Editing a nanobody against a Parasutterella HicB antitoxin

The target is a toxin-antitoxin system HicB family antitoxin from Parasutterella.

Target sequence: MTVNMLRYKGYEGSVDCDFSDNLLTGRVLGVRCGLVYEAQTLIELQKAFHQTVDDYLAYCKNENISPEKPFSGNLNIRLGSERHQALAAYARKHGIKINDVIRSAIDRFVQE

Starting nanobody sequence: EVQLVESGGGLVQAGGSLRLSCVASGITLNIFGLAWYRQPPGNERDWVATIGLSYANYADSVKGRFTVSRDNAKNTLYLQMNSLEPEDTATYYCWDRNRKIWGQGTLVTVSS

Here is the predicted structure of the unmutated complex.
């Protein structure tokens, strides 16, 4: 099942339906301070998401806080020595960077 | 530890106004993820309004009549209710979505 996501200024926001309250809800992903928004229509939900992100950035600026970056593209993973060795050998054999092999593998798996 | 306490409810005639307060204690009021809900007698709880830093969203049934605001220095969320109608009779709750905490509620009765 495909999950619909809102995107704005490098942030992603979830979209959830609460049929008991006739309400759409969501949260800005990857930000620890709990940025949430609610609306009764999709148009208003998108506006609420955009305003929530803008408010967060303005708050960080006014407080001299570095805003959290939800998906920097950097992460630490533990492959194990065997997978690491195989990955390095594949990259060397094909003349490409390990990072590019990983990116391609992820794209294929998540069907980009 | 975290408590939300609503106050300001009471009996008011149709066309009147009330201001509800929600005071957070035990922690600094979360600047995100706050909302007002209401539960009419014998009915399910309905969303009323959500407030961010610089924006607010309202249910269609209260747009133009209710205004939500906050006072960060007093750790307080407000709901200004104008042009009250008998249909606004309900117990009003504030909701901290991130901590999943409801207040105890404050009863508003609007007589015709």
């Amino acid at each position: 099942m495909t999950v619909n996501m809102l995107r704005y200024k490098g942030y992603e926001g979830s979209v959830d339906c609460d049929f008991s309250d006739n309400l759409l809800t969501g949260r800005v992903l990857g930000v620890r301070c709990g940025l949430v928004y609610e609306a009764q229509t999709l148009i208003e939900l998108q506006k609420a998401f955009h305003q929530t992100v803008d408010d967060y950035l303005a708050y960080c600026k006014n407080e001299n806080i570095s805003p959290e970056k939800p998906f920097s593209g950097n992460l630490n993973i533990r492959l194990g020595s065997e997978r690491h060795q195989a990955l390095a050998a594949y990259a060397r054999k094909h003349g490409i960077k390990i990072n590019d092999v990983i990116r391609s593998a992820i794209d294929r798996f998540v069907q980009e | 530890e975290v408590q939300l306490v609503e106050s300001g409810g009471g009996l008011v005639q149709a066309g009147g106004s009330l201001r509800l307060s929600c005071v957070a204690s035990g922690i600094t009021l979360n600047i995100f993820g706050l909302a007002w809900y209401r539960q009419p007698p014998g009915n399910e709880r309905d969303w009323v309004a959500t407030i961010g830093l610089s924006y607010a969203n309202y249910a269609d049934s209260v747009k133009g009549r209710f205004t939500v605001s906050r006072d960060n220095a007093k750790n307080t969320l407000y709901l200004q209710m104008n042009s009250l109608e008998p249909e606004d009779t309900a117990t009003y709750y504030c909701w901290d979505r991130n901590r999943k905490i409801w207040g105890q509620g404050t009863l508003v009765t609007v007589s015709s």

All structures and binding effects here are computed predictions that only experiments could confirm.

Round 1 makes Tyr55Trp in the binder's CDR2 (numbering is sequential along each chain), and the design is predicted to bind far better. The starting nanobody cannot be placed reliably on the target, whereas Trp55 rests against target Tyr37, Ala48 and Gln51 and hydrogen-bonds to Thr52. The larger indole ring probably anchors the loop by offering both a broad surface and a hydrogen-bond donor. This design becomes the current lead.

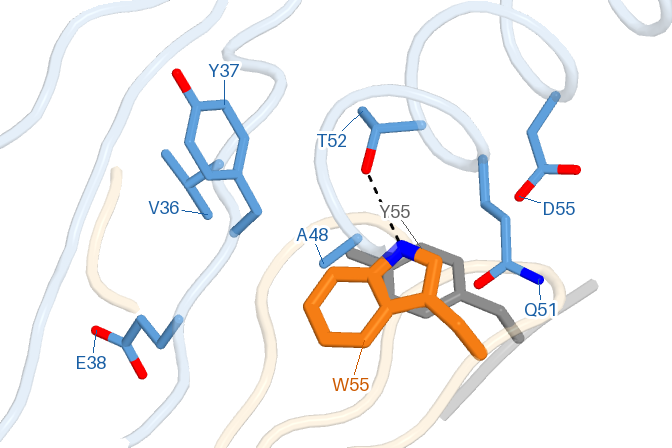
Tyr55Trp among target Tyr37, Ala48, Gln51 and Thr52, with the old side chain gray, the new one orange and target residues blue. Each close-up shows one of several predicted models, with close polar atoms joined by dashes; the description keeps to bonds found in a majority of the models.

Round 2 combines Gly33Ser in CDR1 with Asn98Ala and Arg99Lys in CDR3, and is predicted to strengthen binding. Gly33 only grazes target Val36, while serine packs against it and hydrogen-bonds to its backbone. Ala98 gives up a hydrogen bond to target Arg27, stays against Gly34 and adds Val36. Neither residue at binder position 99 makes lasting contact. Binder Asn30 gains a bond to the target's Gly34 backbone, and Phe32 reaches target Tyr56 and Tyr59, suggesting a better-seated CDR1. All three edits are carried forward.

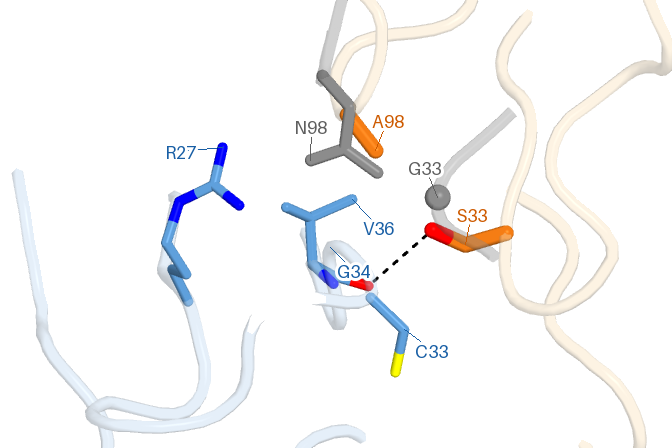
Asn98Ala and Gly33Ser beside target Arg27, Gly34 and Val36.

Round 3 tries Thr50Lys and Asn57Met in CDR2, and the variant is predicted to bind far worse. Thr50 hydrogen-bonds to target Glu38, and Asn57 to that residue's backbone. Lysine substitutes salt bridges to target Asp21 and Glu38, while methionine merely leans on Glu38. Binder Ser33 also loses its bond to Val36. The new charge pairs apparently cannot replace the hydrogen bonds along this target strand, and both edits are dropped.

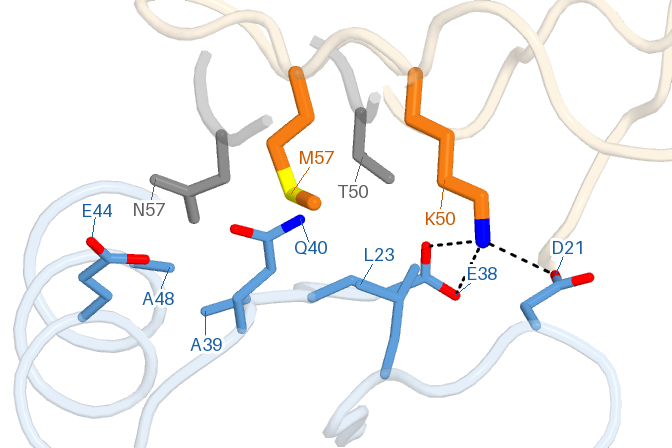
Asn57Met and Thr50Lys near target Asp21, Leu23, Glu38 and Ala39.

Round 4 brings Phe32Tyr and Ser33Glu in CDR1 and Tyr58Arg in CDR2, which together are expected to hurt badly. No dependable complex emerges. In the current lead, Phe32 lies among target Cys33, Leu35, Tyr56 and Tyr59, Ser33 sits against Val36, and Tyr58 hardly reaches Gln40. A long, charged glutamate may not fit the serine's place, though the edits are not separated. The current lead stands.

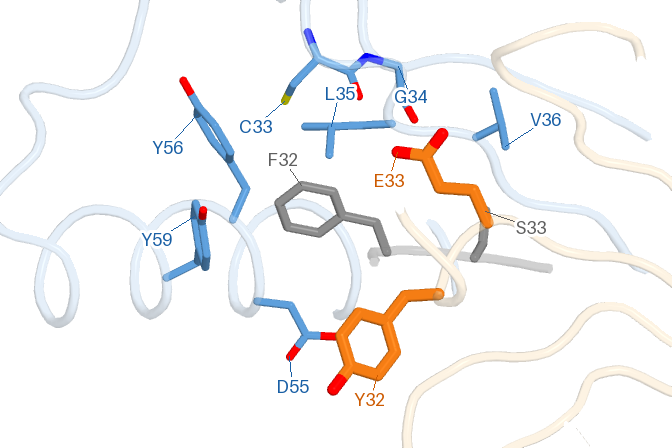
Phe32Tyr and Ser33Glu laid onto the earlier design's pose, near target Leu35, Val36, Tyr56 and Tyr59.

Round 5 makes the reversion Ala98Asn, and predicted binding is about the same. Asparagine recovers the hydrogen bond to target Arg27 and lets go of Val36, while binder Asn30 loses its bond to Gly34 and Phe32 loses some packing. Alanine therefore seems to explain little of the gain in round 2. Of the other two edits, Gly33Ser is the likelier cause, since it touches the target. Ala98 stays.

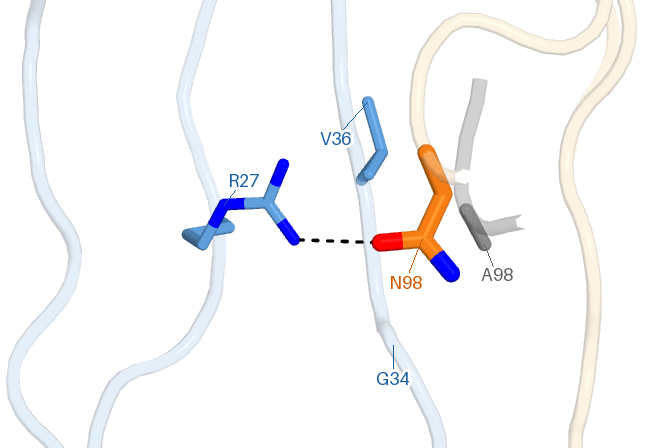
Ala98Asn next to target Arg27, Gly34 and Val36.

In round 6, the CDR2 edits Leu53Phe, Ser54Ala and Tyr58Trp are predicted to weaken binding. Phe53 still lies against target Asp55 and adds a backbone hydrogen bond to it, and Trp58 is as marginal at target Gln40 as the tyrosine. Ser54 holds Asp55 through both backbone and hydroxyl, but alanine keeps only the backbone bond. That loss may contribute, as may binder Asn30 losing its bond to target Gly34. None of the edits is kept.

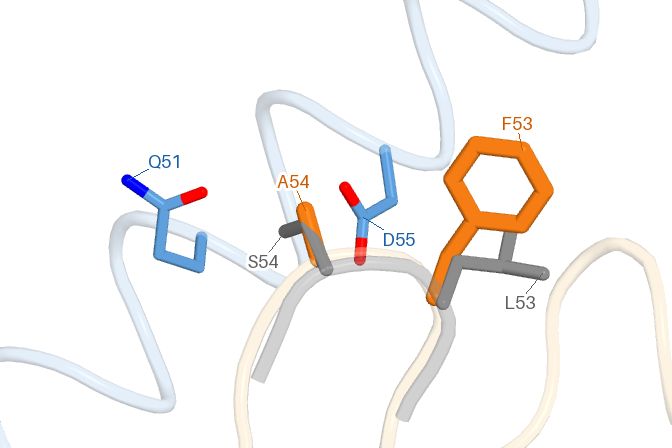
Ser54Ala and Leu53Phe beside target Gln51 and Asp55.

Round 7 pairs Leu53Lys in CDR2 with Arg97Glu in CDR3, and the design is predicted to bind far more weakly. It has no reliable placement. In the current lead, Leu53 touches target Asp55, and Arg97 lies over Val36 and forms a salt bridge with Glu38. Glutamate would turn that attraction into repulsion, a plausible cause, although the lysine may share responsibility. The pair is discarded.

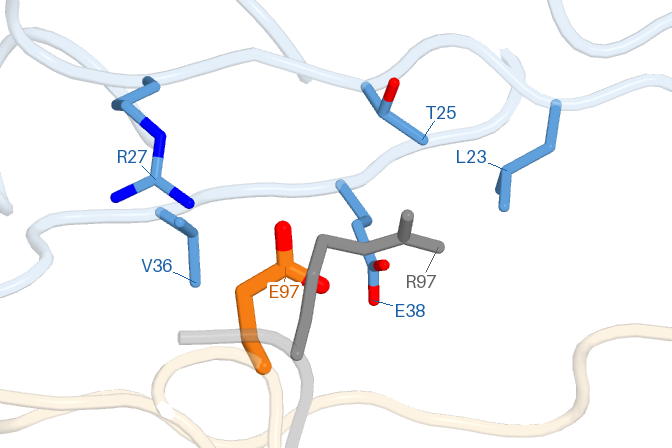
Arg97Glu laid onto the earlier design's pose, facing target Thr25, Val36 and Glu38.

Round 8 introduces Thr50His, Ser54Asp and Ala59Ser in CDR2, a set predicted to weaken binding greatly. Histidine trades the threonine's bond to target Glu38 for one to the Val36 backbone, which binder Ser33 no longer holds. Asp54 puts a negative charge beside target Asp55 in place of hydrogen bonds, while Ser59, like the alanine, only brushes Gln40. Crowding at the strand and repulsion at the helix could both matter. The current lead is unchanged.

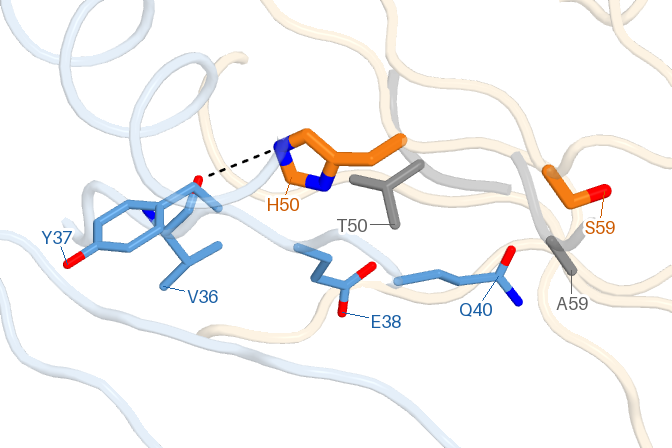
Thr50His and Ala59Ser along target Val36, Tyr37, Glu38 and Gln40.

Round 9 tests Arg97Lys alone, and it is expected to make little difference. Lysine preserves the salt bridge to target Glu38 and the contact with Val36, and adds a hydrogen bond to Thr25, while binder Ala98 slips off Val36. Together with round 7, this suggests that positive charge matters more here than the exact side chain. The current lead retains arginine.

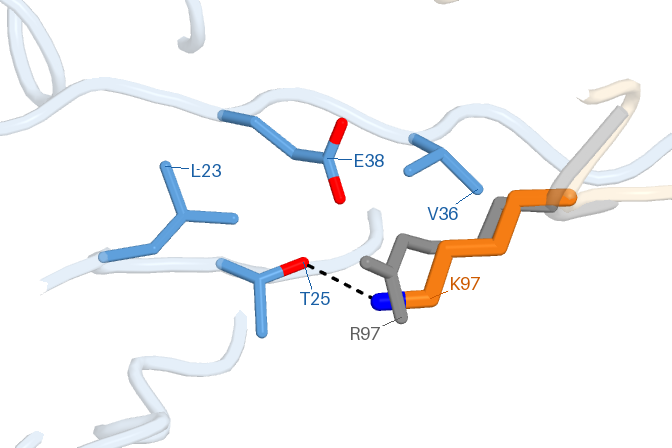
Arg97Lys near target Thr25, Val36 and Glu38.

With Asn57Arg in round 10, the nanobody is predicted to bind worse. Arginine leaves the backbone of target Glu38 and stretches to the helix, forming a salt bridge with Glu44 and a hydrogen bond to Gln51. Meanwhile, binder Trp55 loses its hold on target Tyr37, Ala48 and Thr52 and bonds to Asp55 instead. The short asparagine seems preferable because it secures the strand without disturbing the tryptophan, and it stays.

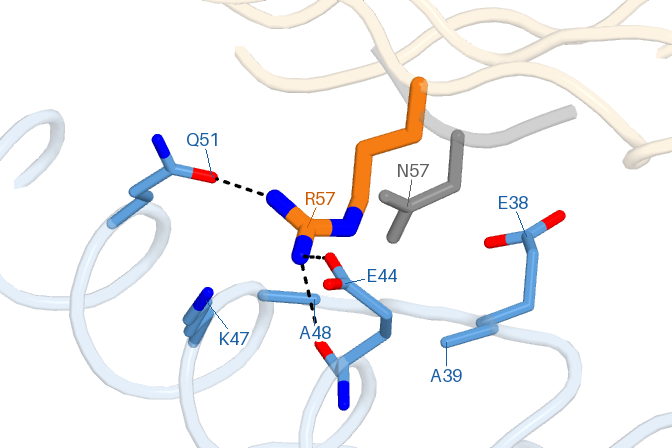
Asn57Arg among target Glu38, Glu44, Ala48 and Gln51.

Round 11 makes Ser54Asn in CDR2 and Trp95Tyr in CDR3, and the pair is expected to hurt. Asn54 still bonds to target Asp55, but the backbone bond passes to binder Leu53, and Trp55 switches its hydrogen bond from target Thr52 to Asp55. This hints at a shifted loop. Neither aromatic at position 95 steadily touches the target, though an effect on the nanobody's fold is possible. Neither edit goes forward.

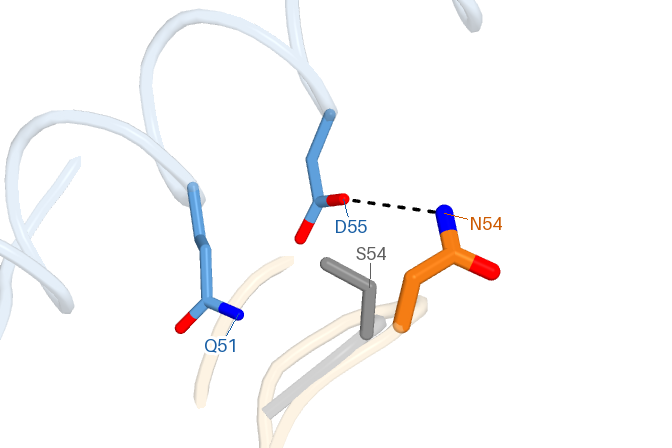
Ser54Asn beside target Gln51 and Asp55.

Round 12 combines Phe32Val, Leu53Tyr and Ser54Leu, and the result is predicted to bind far worse. Tyr53 spreads along target Asp55, Ala58 and Tyr59 and bonds to Asn62. However, the small Val32 keeps none of the phenylalanine's hydrophobic packing, Leu54 has no hydroxyl to offer Asp55, and binder Trp55 parts from target Tyr37. These losses presumably outweigh the tyrosine's new contacts, and the current lead remains.

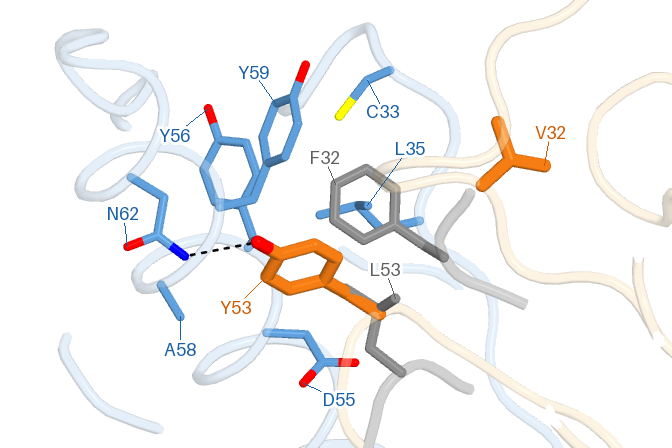
Leu53Tyr and Phe32Val with target Cys33, Leu35, Asp55, Tyr59 and Asn62.

In round 13, Phe32Ile and Trp55Ser are predicted to weaken binding sharply. The variant finds no convincing position on the target. Serine is too small to span target Tyr37, Ala48 and Gln51 as the indole does, which agrees with round 1, but removing the ring at binder position 32 may add to the damage. Both aromatics are retained.

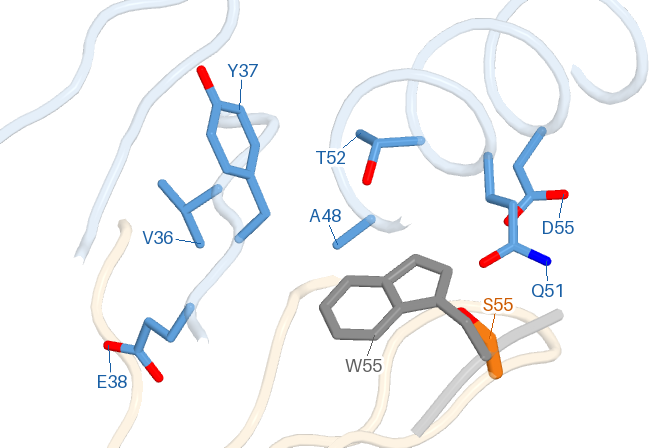
Trp55Ser laid onto the earlier design's pose, among target Tyr37, Ala48, Gln51 and Thr52.

Round 14 tries Ile31Phe and Ser33Phe in CDR1 with Asn57His in CDR2, giving a design predicted to bind far more weakly. Its placement is too uncertain to read contacts from. In the current lead, Ile31 touches target Tyr59, while Ser33 and Asn57 bond to the target strand's backbone. Bulky rings may prevent that close approach, though no single edit can be blamed. All three are dropped.

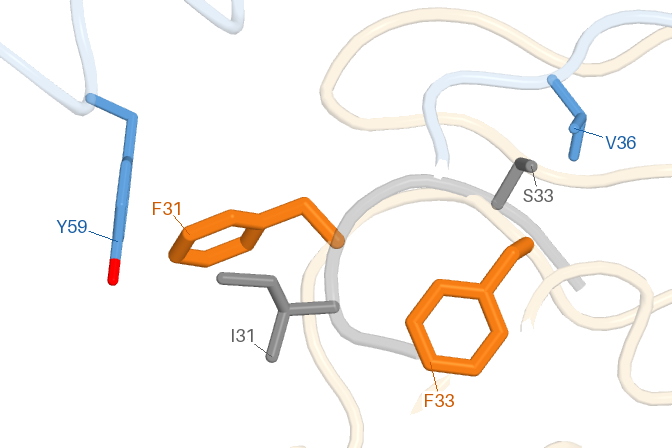
Ser33Phe and Ile31Phe laid onto the earlier design's pose, by target Val36 and Tyr59.

Round 15 pairs Asn30Tyr in CDR1 with Leu53Tyr in CDR2, and the design is predicted to bind more tightly. Tyr30 exchanges a bond to the target's Gly34 backbone for packing against Tyr59, and Tyr53 rests on Asp55 as the leucine does. Binder Ile31 gains target Leu35 and Tyr56, while Phe32 withdraws from Tyr56 and Tyr59. The binder's framework Tyr37 also bonds to target Asp21. Better coverage of the hydrophobic patch may explain the gain, but neither edit is tested alone. Both enter the current lead.

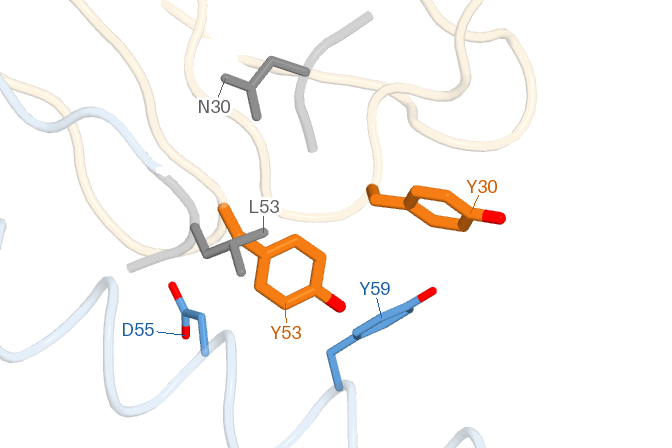
Asn30Tyr and Leu53Tyr by target Asp55 and Tyr59, with the old binder laid onto the new pose.

Round 16 makes Leu29Phe in CDR1 along with the reversions Ser33Gly and Tyr53Leu, and the set is expected to hurt considerably. Position 29 has no lasting target contact either way, and Leu53 still meets target Asp55. Glycine loses the bond to the Val36 backbone, while binder Ile31 leaves target Leu35 and Tyr56, and Phe32 leaves Cys33. This fits a role for Ser33 in seating CDR1, without isolating it. The edits are not kept.

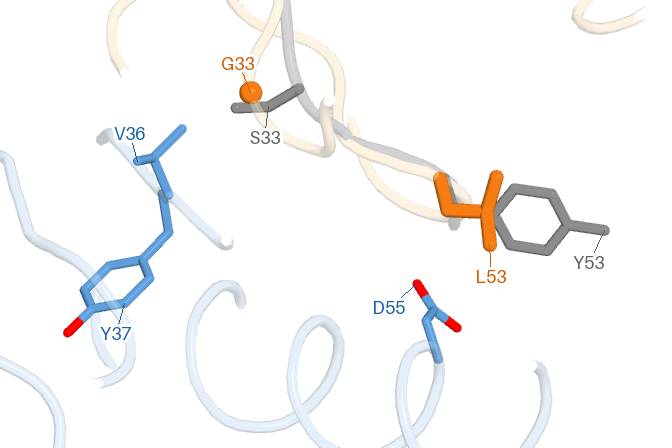
Tyr53Leu and Ser33Gly near target Val36, Tyr37 and Asp55.

Round 17 introduces Ile31Arg and Thr50Ile, and the variant is predicted to bind far worse. No trustworthy complex is obtained. Arginine would bring a charge to where Ile31 nestles against target Leu35, Tyr56 and Tyr59, albeit with Asp55 nearby, and isoleucine cannot reproduce the threonine's hydrogen bond to Glu38. Either mismatch could be responsible, and the current lead stands.

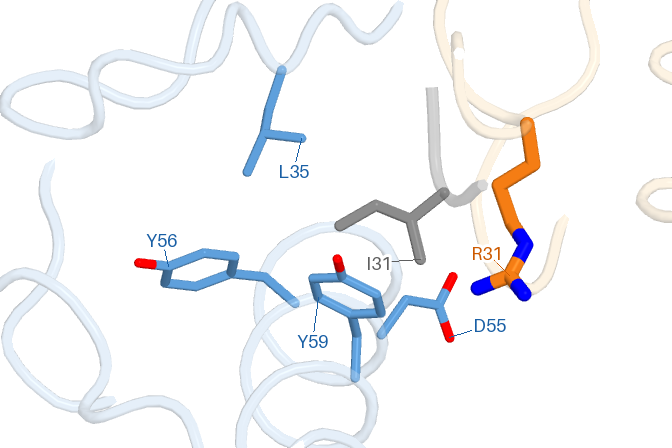
Ile31Arg laid onto the earlier design's pose, among target Leu35, Asp55, Tyr56 and Tyr59.

The best design overall is that of round 15, carrying Asn30Tyr, Gly33Ser, Leu53Tyr, Tyr55Trp, Asn98Ala and Arg99Lys. It has a confidently modelled interface and is predicted to bind far better than the start.

Final sequence: EVQLVESGGGLVQAGGSLRLSCVASGITLYIFSLAWYRQPPGNERDWVATIGYSWANYADSVKGRFTVSRDNAKNTLYLQMNSLEPEDTATYYCWDRAKKIWGQGTLVTVSS

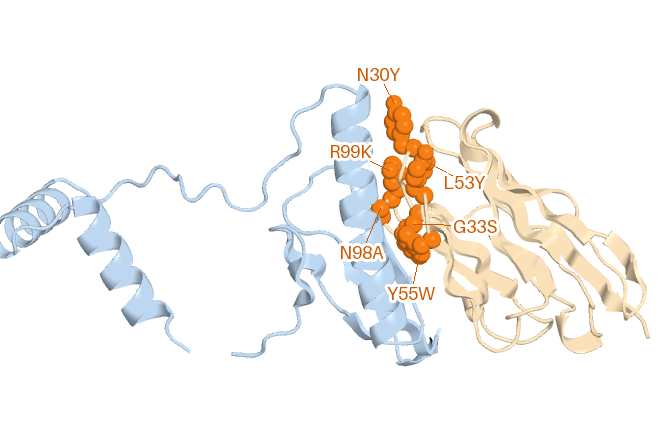
The whole final complex, with the target pale blue, the binder pale orange and side chains that differ from the start as orange spheres.

Against this target, the predictions most clearly favor tryptophan at binder position 55, set against target Tyr37, Ala48 and Gln51 and bonded to Thr52. They also favor short polar side chains on the binder: Ser33 for the backbone of target Val36, Thr50 and Asn57 for Glu38, and Ser54 for Asp55. Of these, only Asn57 is tested alone. The patch around target Leu35, Tyr56 and Tyr59 appears to suit aromatic or hydrophobic residues at binder positions 30 to 32. Position 97 does about equally well with arginine or lysine opposite target Glu38, and position 98 accepts alanine or asparagine. Framework Tyr37, Trp47, Asp60 and Lys63 extend the modelled interface to target Asp21, Leu23, Gln40 and Glu44, but their importance is untested.

The predictions disfavor acidic residues facing target Glu38 or Asp55, bulky replacements for the short hydrogen-bonding residues, and designs that shrink or charge the hydrophobic contacts, though most of this evidence comes from combined edits. New salt bridges are not expected to help when they cost the hydrogen bonds to the target strand or unseat the tryptophan.